User: What is the target, and where is the site?

Advisor: It is ribosome hibernation promoting factor from Gammaproteobacteria. The site lies mainly across the strands of its beta sheet, where hydrophobic, aromatic and charged side chains sit together.

User: The target sequence is: MQITITDDGIKVTDALKQYILDKFKRLERITHKTTTIHITLSLENLDQVAKALVHTHGTEFYASAENESLYPAIDTLIDRIEQQINKHKQKIKEKRHDRSEKYGPEESKEL

The starting binder is this nanobody: EVQLVESGGGLVQPGGSLRLSCTTSTSISSLFDVGWYRQAPGKQRELVASIFGDGVTNYADSMKGRFTISRDNARNTVFLEMNNLTTEDTAVYYCNAKSFRRGGRGSDYWGQGTQVTVSS

Folding the sequences together gives this model.
Amino acid sequence: MQITITDDGIKVTDALKQYILDKFKRLERITHKTTTIHITLSLENLDQVAKALVHTHGTEFYASAENESLYPAIDTLIDRIEQQINKHKQKIKEKRHDRSEKYGPEESKEL
Amino acid sequence: EVQLVESGGGLVQPGGSLRLSCTTSTSISSLFDVGWYRQAPGKQRELVASIFGDGVTNYADSMKGRFTISRDNARNTVFLEMNNLTTEDTAVYYCNAKSFRRGGRGSDYWGQGTQVTVSS
């Protein structure tokens, strides 16, 4: 699993980097070993914004989260990514029983 | 709404080169990423390469450095330079953009695709 963290207008301390790495390591159990994760952190207006794109074995998951504080935004982000991966696993199960003609990247906050 | 227009596809001989262009209706730097995907007949659509708003690039492992993604922010255009093409590269190539807007909603935008055919 390869994780890249970049920023635009936010200082990425060693503590913040380690927090992000530790949080995203939990995806190892539900993703392929050649997974790549690209995370961007930015300040947009009054919000701290965290975005992620996960590529794992030909499948993509991406989400964003925003908060006045960065750590809560990161917590929400990883939860959304994990939810998308789990929803994808459920769609694979349903595909065994039913026909399905459409899948795409999903945003957990959409609902 | 982001509109994407691909160009540059065509017929090319094995060993040849081709450059695809994708022009976006909005600033590339305001998008999360712009990427190239391809779909050969009977196969699933696969990532070829993408470039993020911050300029970081990502390539699918199978492209082995033969392909180069780049951008021209002033022209709202993303390029895919393809070298040493083989018949295995024959596919429809699609431009895709990902954006996050109000409330963190993610959206995918797809172009209509441009055919690349590698044949003697």
């Amino acid at each position: 699993m390869q994780i890249t963290i970049t920023d635009d207008g936010i200082k990425v301390t060693d503590a913040l980097k380690q927090y992000i790495l530790d949080k995203f390591k939990r995806l190892e159990r539900i993703t392929h070993k050649t997974t790549t994760i690209h995370i961007t952190l930015s300040l947009e207006n009054l919000d701290q914004v965290a975005k992620a794109l996960v590529h794992t074995h030909g499948t993509e998951f991406y989400a964003s989260a925003e908060n006045e504080s960065l750590y809560p935004a990161i917590d929400t982000l990883i939860d959304r990514i994990e939810q998308q991966i789990n929803k994808h696993k459920q769609k694979i199960k349903e595909k065994r029983h039913d026909r399905s003609e459409k899948y795409g990247p999903e945003e957990s906050k959409e609902l | 709404e982001v509109q994407l227009v691909e160009s540059g596809g065509g017929l090319v001989q094995p060993g040849g080169s081709l450059r695809l262009s994708c022009t976006t209706s909005t600033s590339i730097s305001s998008l999360f990423d712009v990427g190239w995907y391809r779909q050969a007949p009977g196969k699933q659509r696969e990532l070829v390469a993408s470039i993020f708003g911050d300029g970081v690039t990502n390539y699918a492992d199978s492209m082995k450095g033969r392909f180069t993604i780049s951008r021209d922010n002033a022209r709202n255009t993303v390029f895919l330079e393809m070298n040493n093409l083989t018949t295995e590269d024959t596919a429809v190539y699609y431009c895709n953009a990902k954006s996050f807007r109000r409330g963190g909603r993610g959206s995918d935008y797809w172009g209509q695709g441009t055919q690349v055919t590698v044949s003697s």

How are mutations judged?

Advisor: All structures and effects on binding are computed predictions, not measurements. Each variant is built on the running best, initially the starting nanobody, and compared with it. Numbering is sequential along each chain and follows no antibody scheme.

User: In the binder's CDR1, Phe32 rests against target Lys51, Ala52 and Leu53, while Gly106 in CDR3 grazes target Tyr62. Is histidine in place of Phe32, with proline in place of Gly106, harmful or helpful?

Advisor: Very harmful, by prediction. No reliable pose emerges, so the new contacts are unknown. A more polar ring, a stiffer loop or both could be responsible.

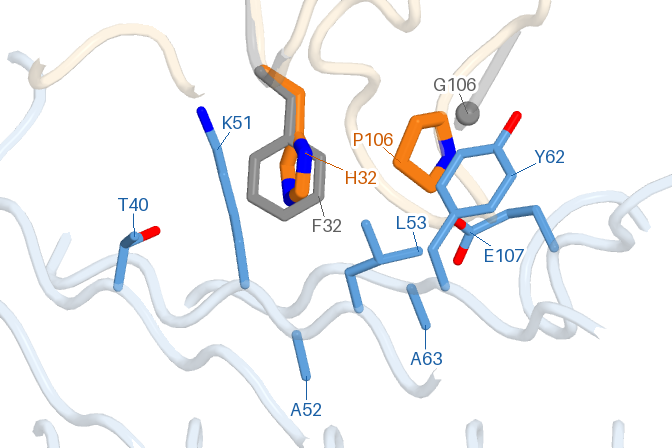
Binder His32 and Pro106 (orange, with the old residues gray) are overlaid on the earlier pose near target Lys51, Ala52, Leu53 and Tyr62 (blue). Only one of the repeated predictions is pictured each time, with dashes for its possible hydrogen bonds; the description keeps to bonds found in a majority of the models.

User: The backbone of CDR3's Gly104 hydrogen-bonds to target Ser64. Is binding lost with serine in place of Gly104?

Advisor: Yes, predicted binding declines, and the pose is uncertain. The loop may use a backbone shape that glycine adopts more easily.

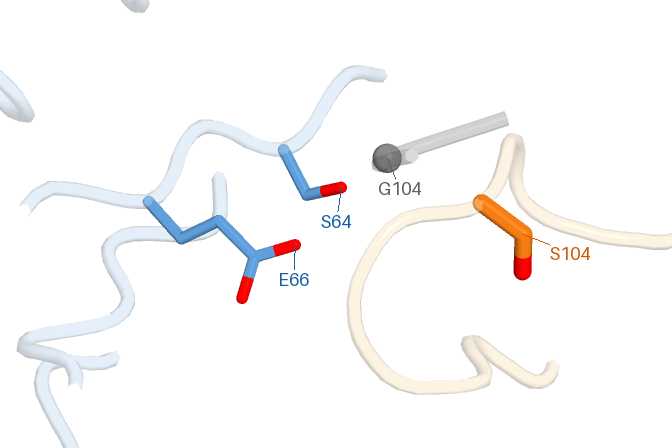
Serine replaces binder Gly104 near target Ser64 and Glu66.

User: CDR3's Lys98 lies against target Leu53 and Tyr62 and forms a salt bridge with Glu60. Is phenylalanine in place of Lys98 an upgrade?

Advisor: No, a large predicted downgrade, with no trustworthy pose. Phenylalanine cannot pair with Glu60's negative charge, which probably accounts for the loss.

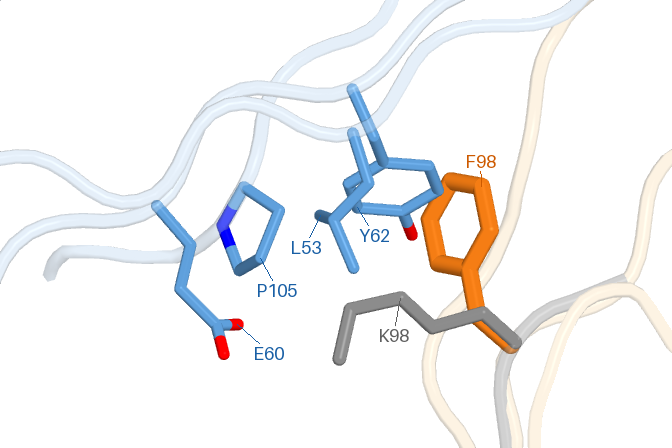
Phenylalanine replaces binder Lys98, overlaid on the earlier pose beside target Leu53, Glu60 and Tyr62.

User: CDR3's Arg105 has no consistent target contact. Does tyrosine in place of Arg105 tend to improve or spoil binding?

Advisor: It tends to spoil predicted binding. The binder's placement becomes uncertain, and the contacts do not explain why.

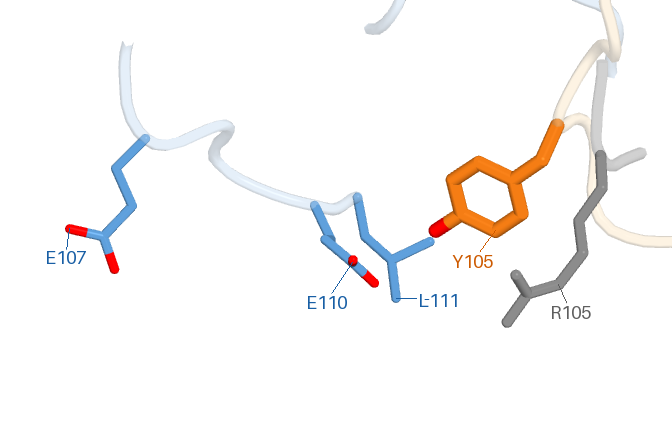
Tyrosine replaces binder Arg105, shown with target Glu107, Glu110 and Leu111.

User: CDR3's Asp108 leans on target Tyr62 and hydrogen-bonds to it. Is phenylalanine in place of Asp108 harmful or helpful?

Advisor: Harmful to the modelled complex, whose geometry becomes unclear. A bulky ring may fit poorly beside Tyr62.

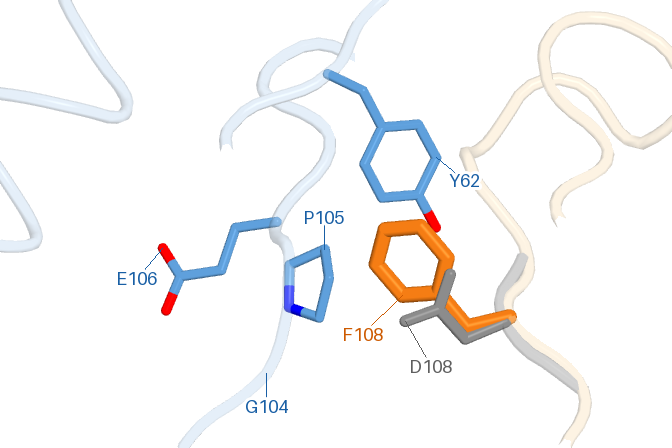
Phenylalanine replaces binder Asp108, overlaid on the earlier pose near target Tyr62 and Pro105.

User: Is binding lost with leucine in place of the binder's Phe32, the ring covering target Lys51, Ala52 and Leu53?

Advisor: Yes, binding is expected to decline, and no dependable pose appears. Leucine is also hydrophobic, so the ring's size or flatness seems to matter.

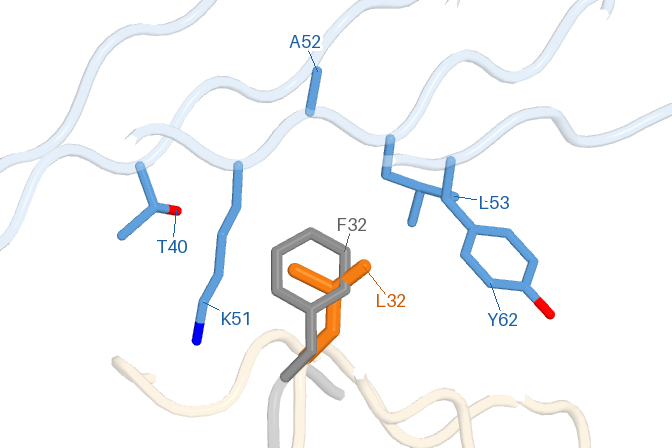
Leucine replaces binder Phe32 beside target Lys51, Ala52 and Leu53.

User: Is isoleucine in place of Phe32 on that same patch an upgrade, together with tyrosine in place of the binder's Arg105, which lacks a steady partner?

Advisor: No, a predicted downgrade, with the contacts unresolved. Isoleucine lacks the ring and the tyrosine is unfavorable alone, so either may contribute.

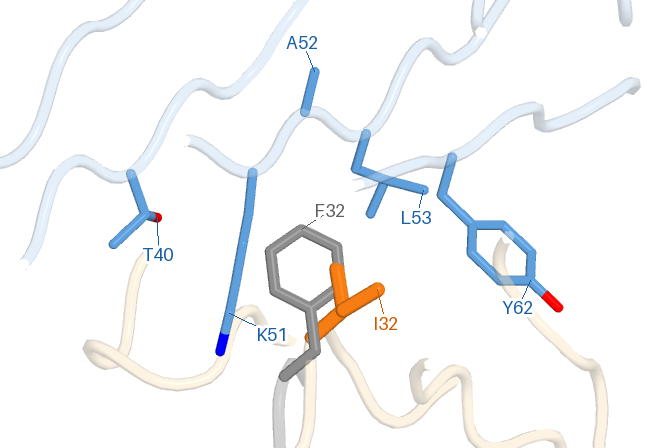
Isoleucine replaces binder Phe32 near target Lys51, Ala52 and Leu53.

User: CDR2's Asn58 brushes target Thr36 and His55, as binder Gly106 does target Tyr62. Does serine in place of Asn58, with alanine in place of Gly106, improve or spoil binding?

Advisor: It tends to spoil computed binding and leaves the pose in doubt. Such light original contacts offer little explanation, and neither mutation can be singled out.

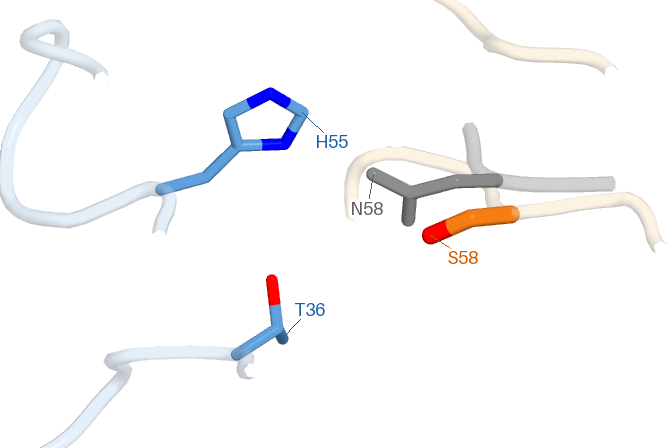
Serine replaces binder Asn58 near target Thr36 and His55.

User: CDR2's Asp54 hydrogen-bonds to target Thr6. Is proline in place of Asp54 harmful or helpful?

Advisor: Harmful, in a prediction that cannot place the binder reliably. Proline's side chain cannot form that bond and restricts the backbone, and either could matter.

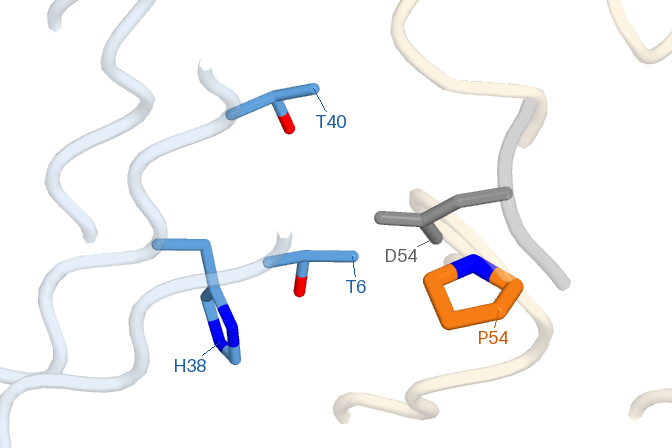
Proline replaces binder Asp54 near target Thr6, His38 and Thr40.

User: Binder Gly106 skims target Tyr62, while binder Asp108 presses on it and hydrogen-bonds to it. Is binding lost with valine in place of Gly106 and isoleucine in place of Asp108?

Advisor: No, predicted binding is roughly preserved. Both new side chains pack against Tyr62, and binder Asp54 settles against target Thr6. Added packing may offset the lost hydrogen bond. The starting nanobody remains the running best.

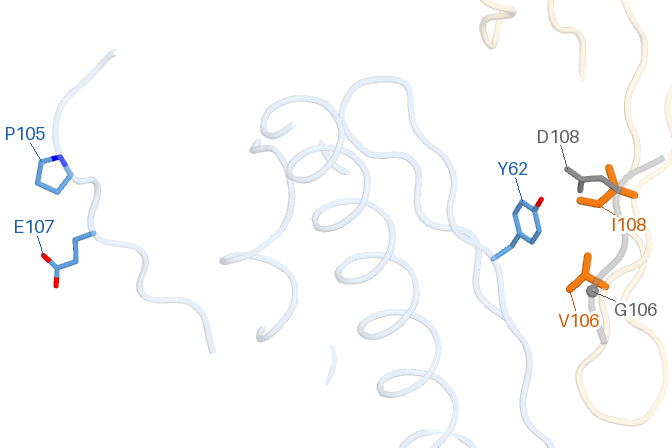
Valine and isoleucine replace binder Gly106 and Asp108 near target Tyr62, Pro105 and Glu107.

User: CDR3's Ser99 makes no lasting target contact. Is leucine in place of Ser99 an upgrade, combined with serine in place of Asp108, the hydrogen-bond partner of target Tyr62?

Advisor: Yes, a predicted upgrade, and both mutations enter the running best. Leu99 still has no steady contact and Ser108 only grazes Tyr62, so that hydrogen bond appears dispensable. The contacts reveal neither the cause of the gain nor which mutation supplies it.

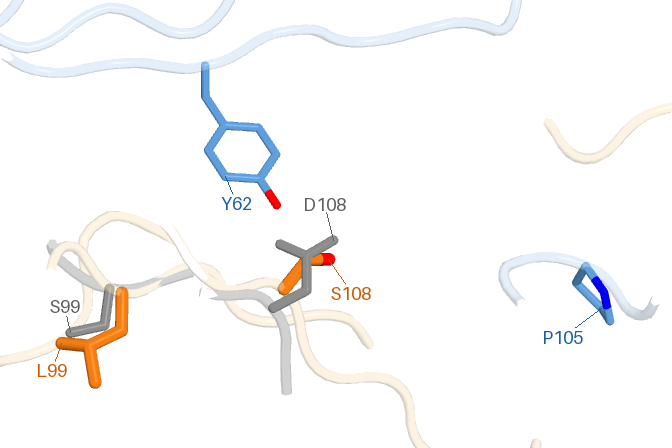
Leucine and serine replace binder Ser99 and Asp108, shown with target Tyr62 and Pro105.

User: CDR2's Phe52 sits against target His38 and Leu53, and CDR3's Gly103 just reaches target Glu66 and Arg80. Does leucine in place of both Phe52 and Gly103 improve or spoil binding?

Advisor: It is predicted to spoil it badly, leaving no credible pose. Leucine may cover His38 and Leu53 less well than a ring, though losing a flexible glycine could also hurt.

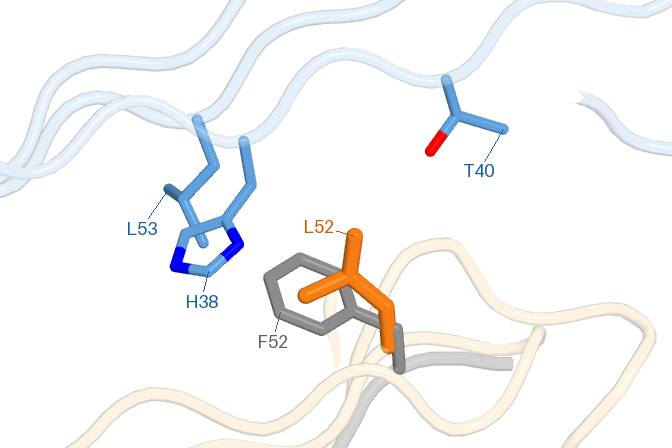
Leucine replaces binder Phe52 near target His38, Thr40 and Leu53.

User: CDR1's Leu31 has no stable target contact. Is isoleucine in place of Leu31 harmful or helpful?

Advisor: Helpful, by prediction, and it is carried forward. Ile31 makes no steady contact either, but the pose shifts. Binder Asp33 now meets target Leu53, binder Asp54 hydrogen-bonds to target His38, and binder Gly104 loses its backbone bond to target Ser64. The effect is probably indirect, perhaps through the shape of CDR1.

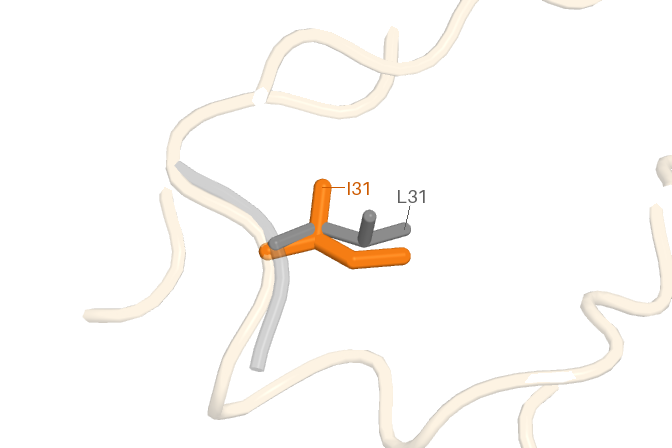
Isoleucine replaces binder Leu31, with no target residue near enough to draw.

User: Is binding lost with valine in place of Asp33, the CDR1 residue now resting on target Leu53?

Advisor: No, predicted binding rises greatly, and valine joins the running best. Val33 only brushes Leu53, while binder Lys98 adds packing against target Glu60. The likely benefit is removing a charge beside hydrophobic Leu53, since shielding a carboxylate from water is costly.

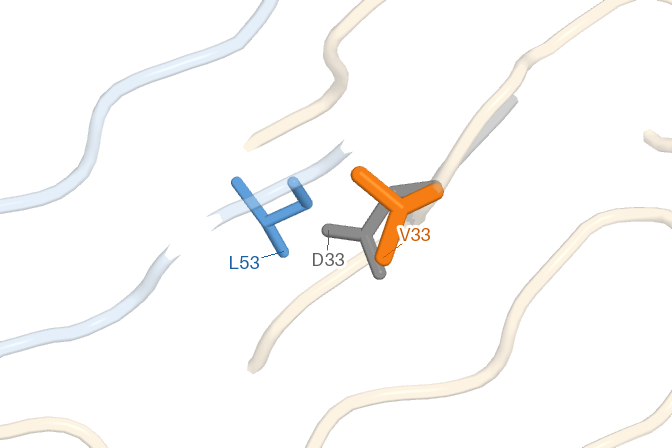
Valine replaces binder Asp33 beside target Leu53.

User: Is serine in place of the binder's Phe52, which lies against target His38 and Leu53, an upgrade?

Advisor: No, a steep predicted downgrade. Ser52 scarcely reaches His38, and the binder shifts. Its Ser107 gains a backbone hydrogen bond to target Tyr62, but its Asp54 loses both the packing against target Thr6 and the bond to His38. The ring probably anchors CDR2 on the sheet.

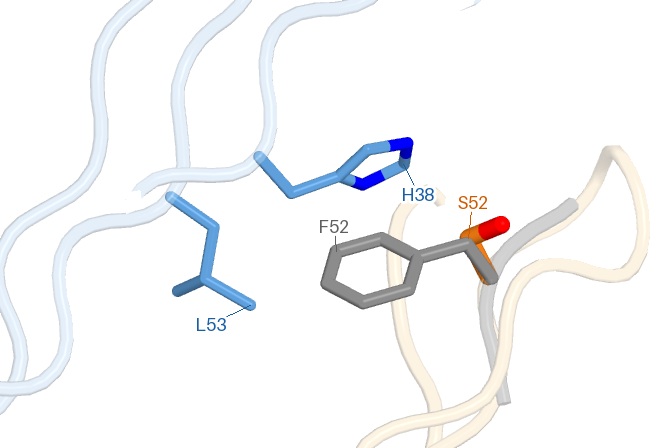
Serine replaces binder Phe52 near target His38 and Leu53.

User: Binder Ser108 lightly touches target Tyr62. Does valine in place of Ser108 tend to improve or spoil binding?

Advisor: It tends to spoil modelled binding, even though valine packs against Tyr62. A small polar residue may suit this position better, but the contacts do not show why.

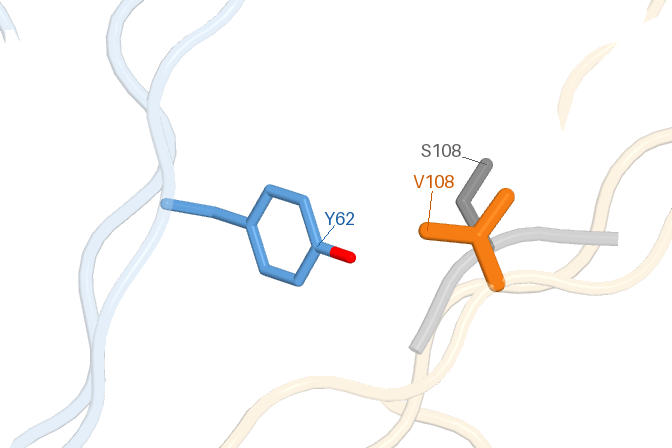
Valine replaces binder Ser108 beside target Tyr62.

User: Binder Val33 makes only glancing contact with target Leu53. Is isoleucine in place of Val33 harmful or helpful?

Advisor: Very harmful, as computed. Isoleucine presses against Leu53, but binder Asp54 loses its packing with target Thr6 and its hydrogen bond to target His38. The extra carbon may nudge CDR2 out of position.

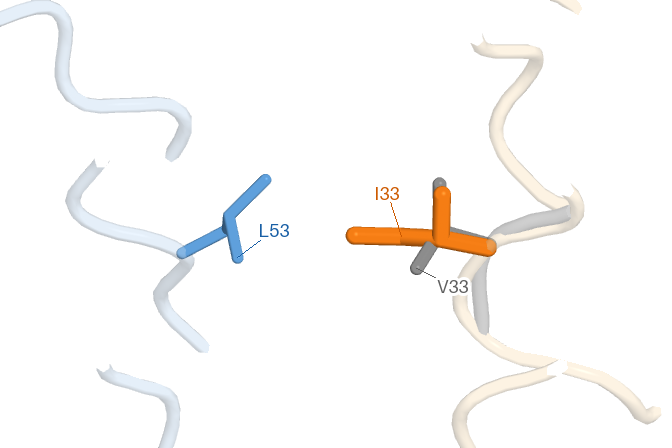
Isoleucine replaces binder Val33 beside target Leu53, with the old binder overlaid on the new pose.

User: Which design is best overall?

Advisor: The one with isoleucine in place of Leu31, valine in place of Asp33, leucine in place of Ser99 and serine in place of Asp108. Its interface is confidently modelled, and its predicted binding is far better than the starting nanobody's.

Its sequence is: EVQLVESGGGLVQPGGSLRLSCTTSTSISSIFVVGWYRQAPGKQRELVASIFGDGVTNYADSMKGRFTISRDNARNTVFLEMNNLTTEDTAVYYCNAKLFRRGGRGSSYWGQGTQVTVSS

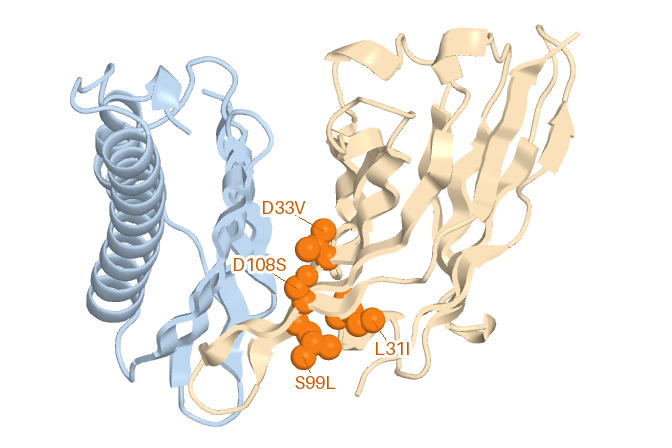
The final complex shows the target in pale blue, the binder in pale orange and the mutated side chains as orange spheres.

User: What does this target want from a binder?

Advisor: The predictions favor aromatic rings on the sheet, with binder Phe32 over target Lys51, Ala52 and Leu53, and binder Phe52 over target His38 and Leu53. They also favor polar partners nearby: binder Lys98 pairing with target Glu60, and binder Asp54 hydrogen-bonding to target Thr6 and His38.

The binder's Tyr37, Leu47 and Val56 meet target Glu60, His55 and His38 respectively, and its Phe100 spans target Lys51 and Tyr62 through Ser64, though no variant tests these four.

Around that core, the predictions prefer a binder with isoleucine at 31, a compact, uncharged valine at 33, and serine at 108 alongside leucine at 99. They argue against replacing Phe32, Phe52 or Lys98, and against proline at 54, serine at 104 or tyrosine at 105. They also disfavor enlarging Val33 or Ser108, where closer local packing comes with weaker predicted binding.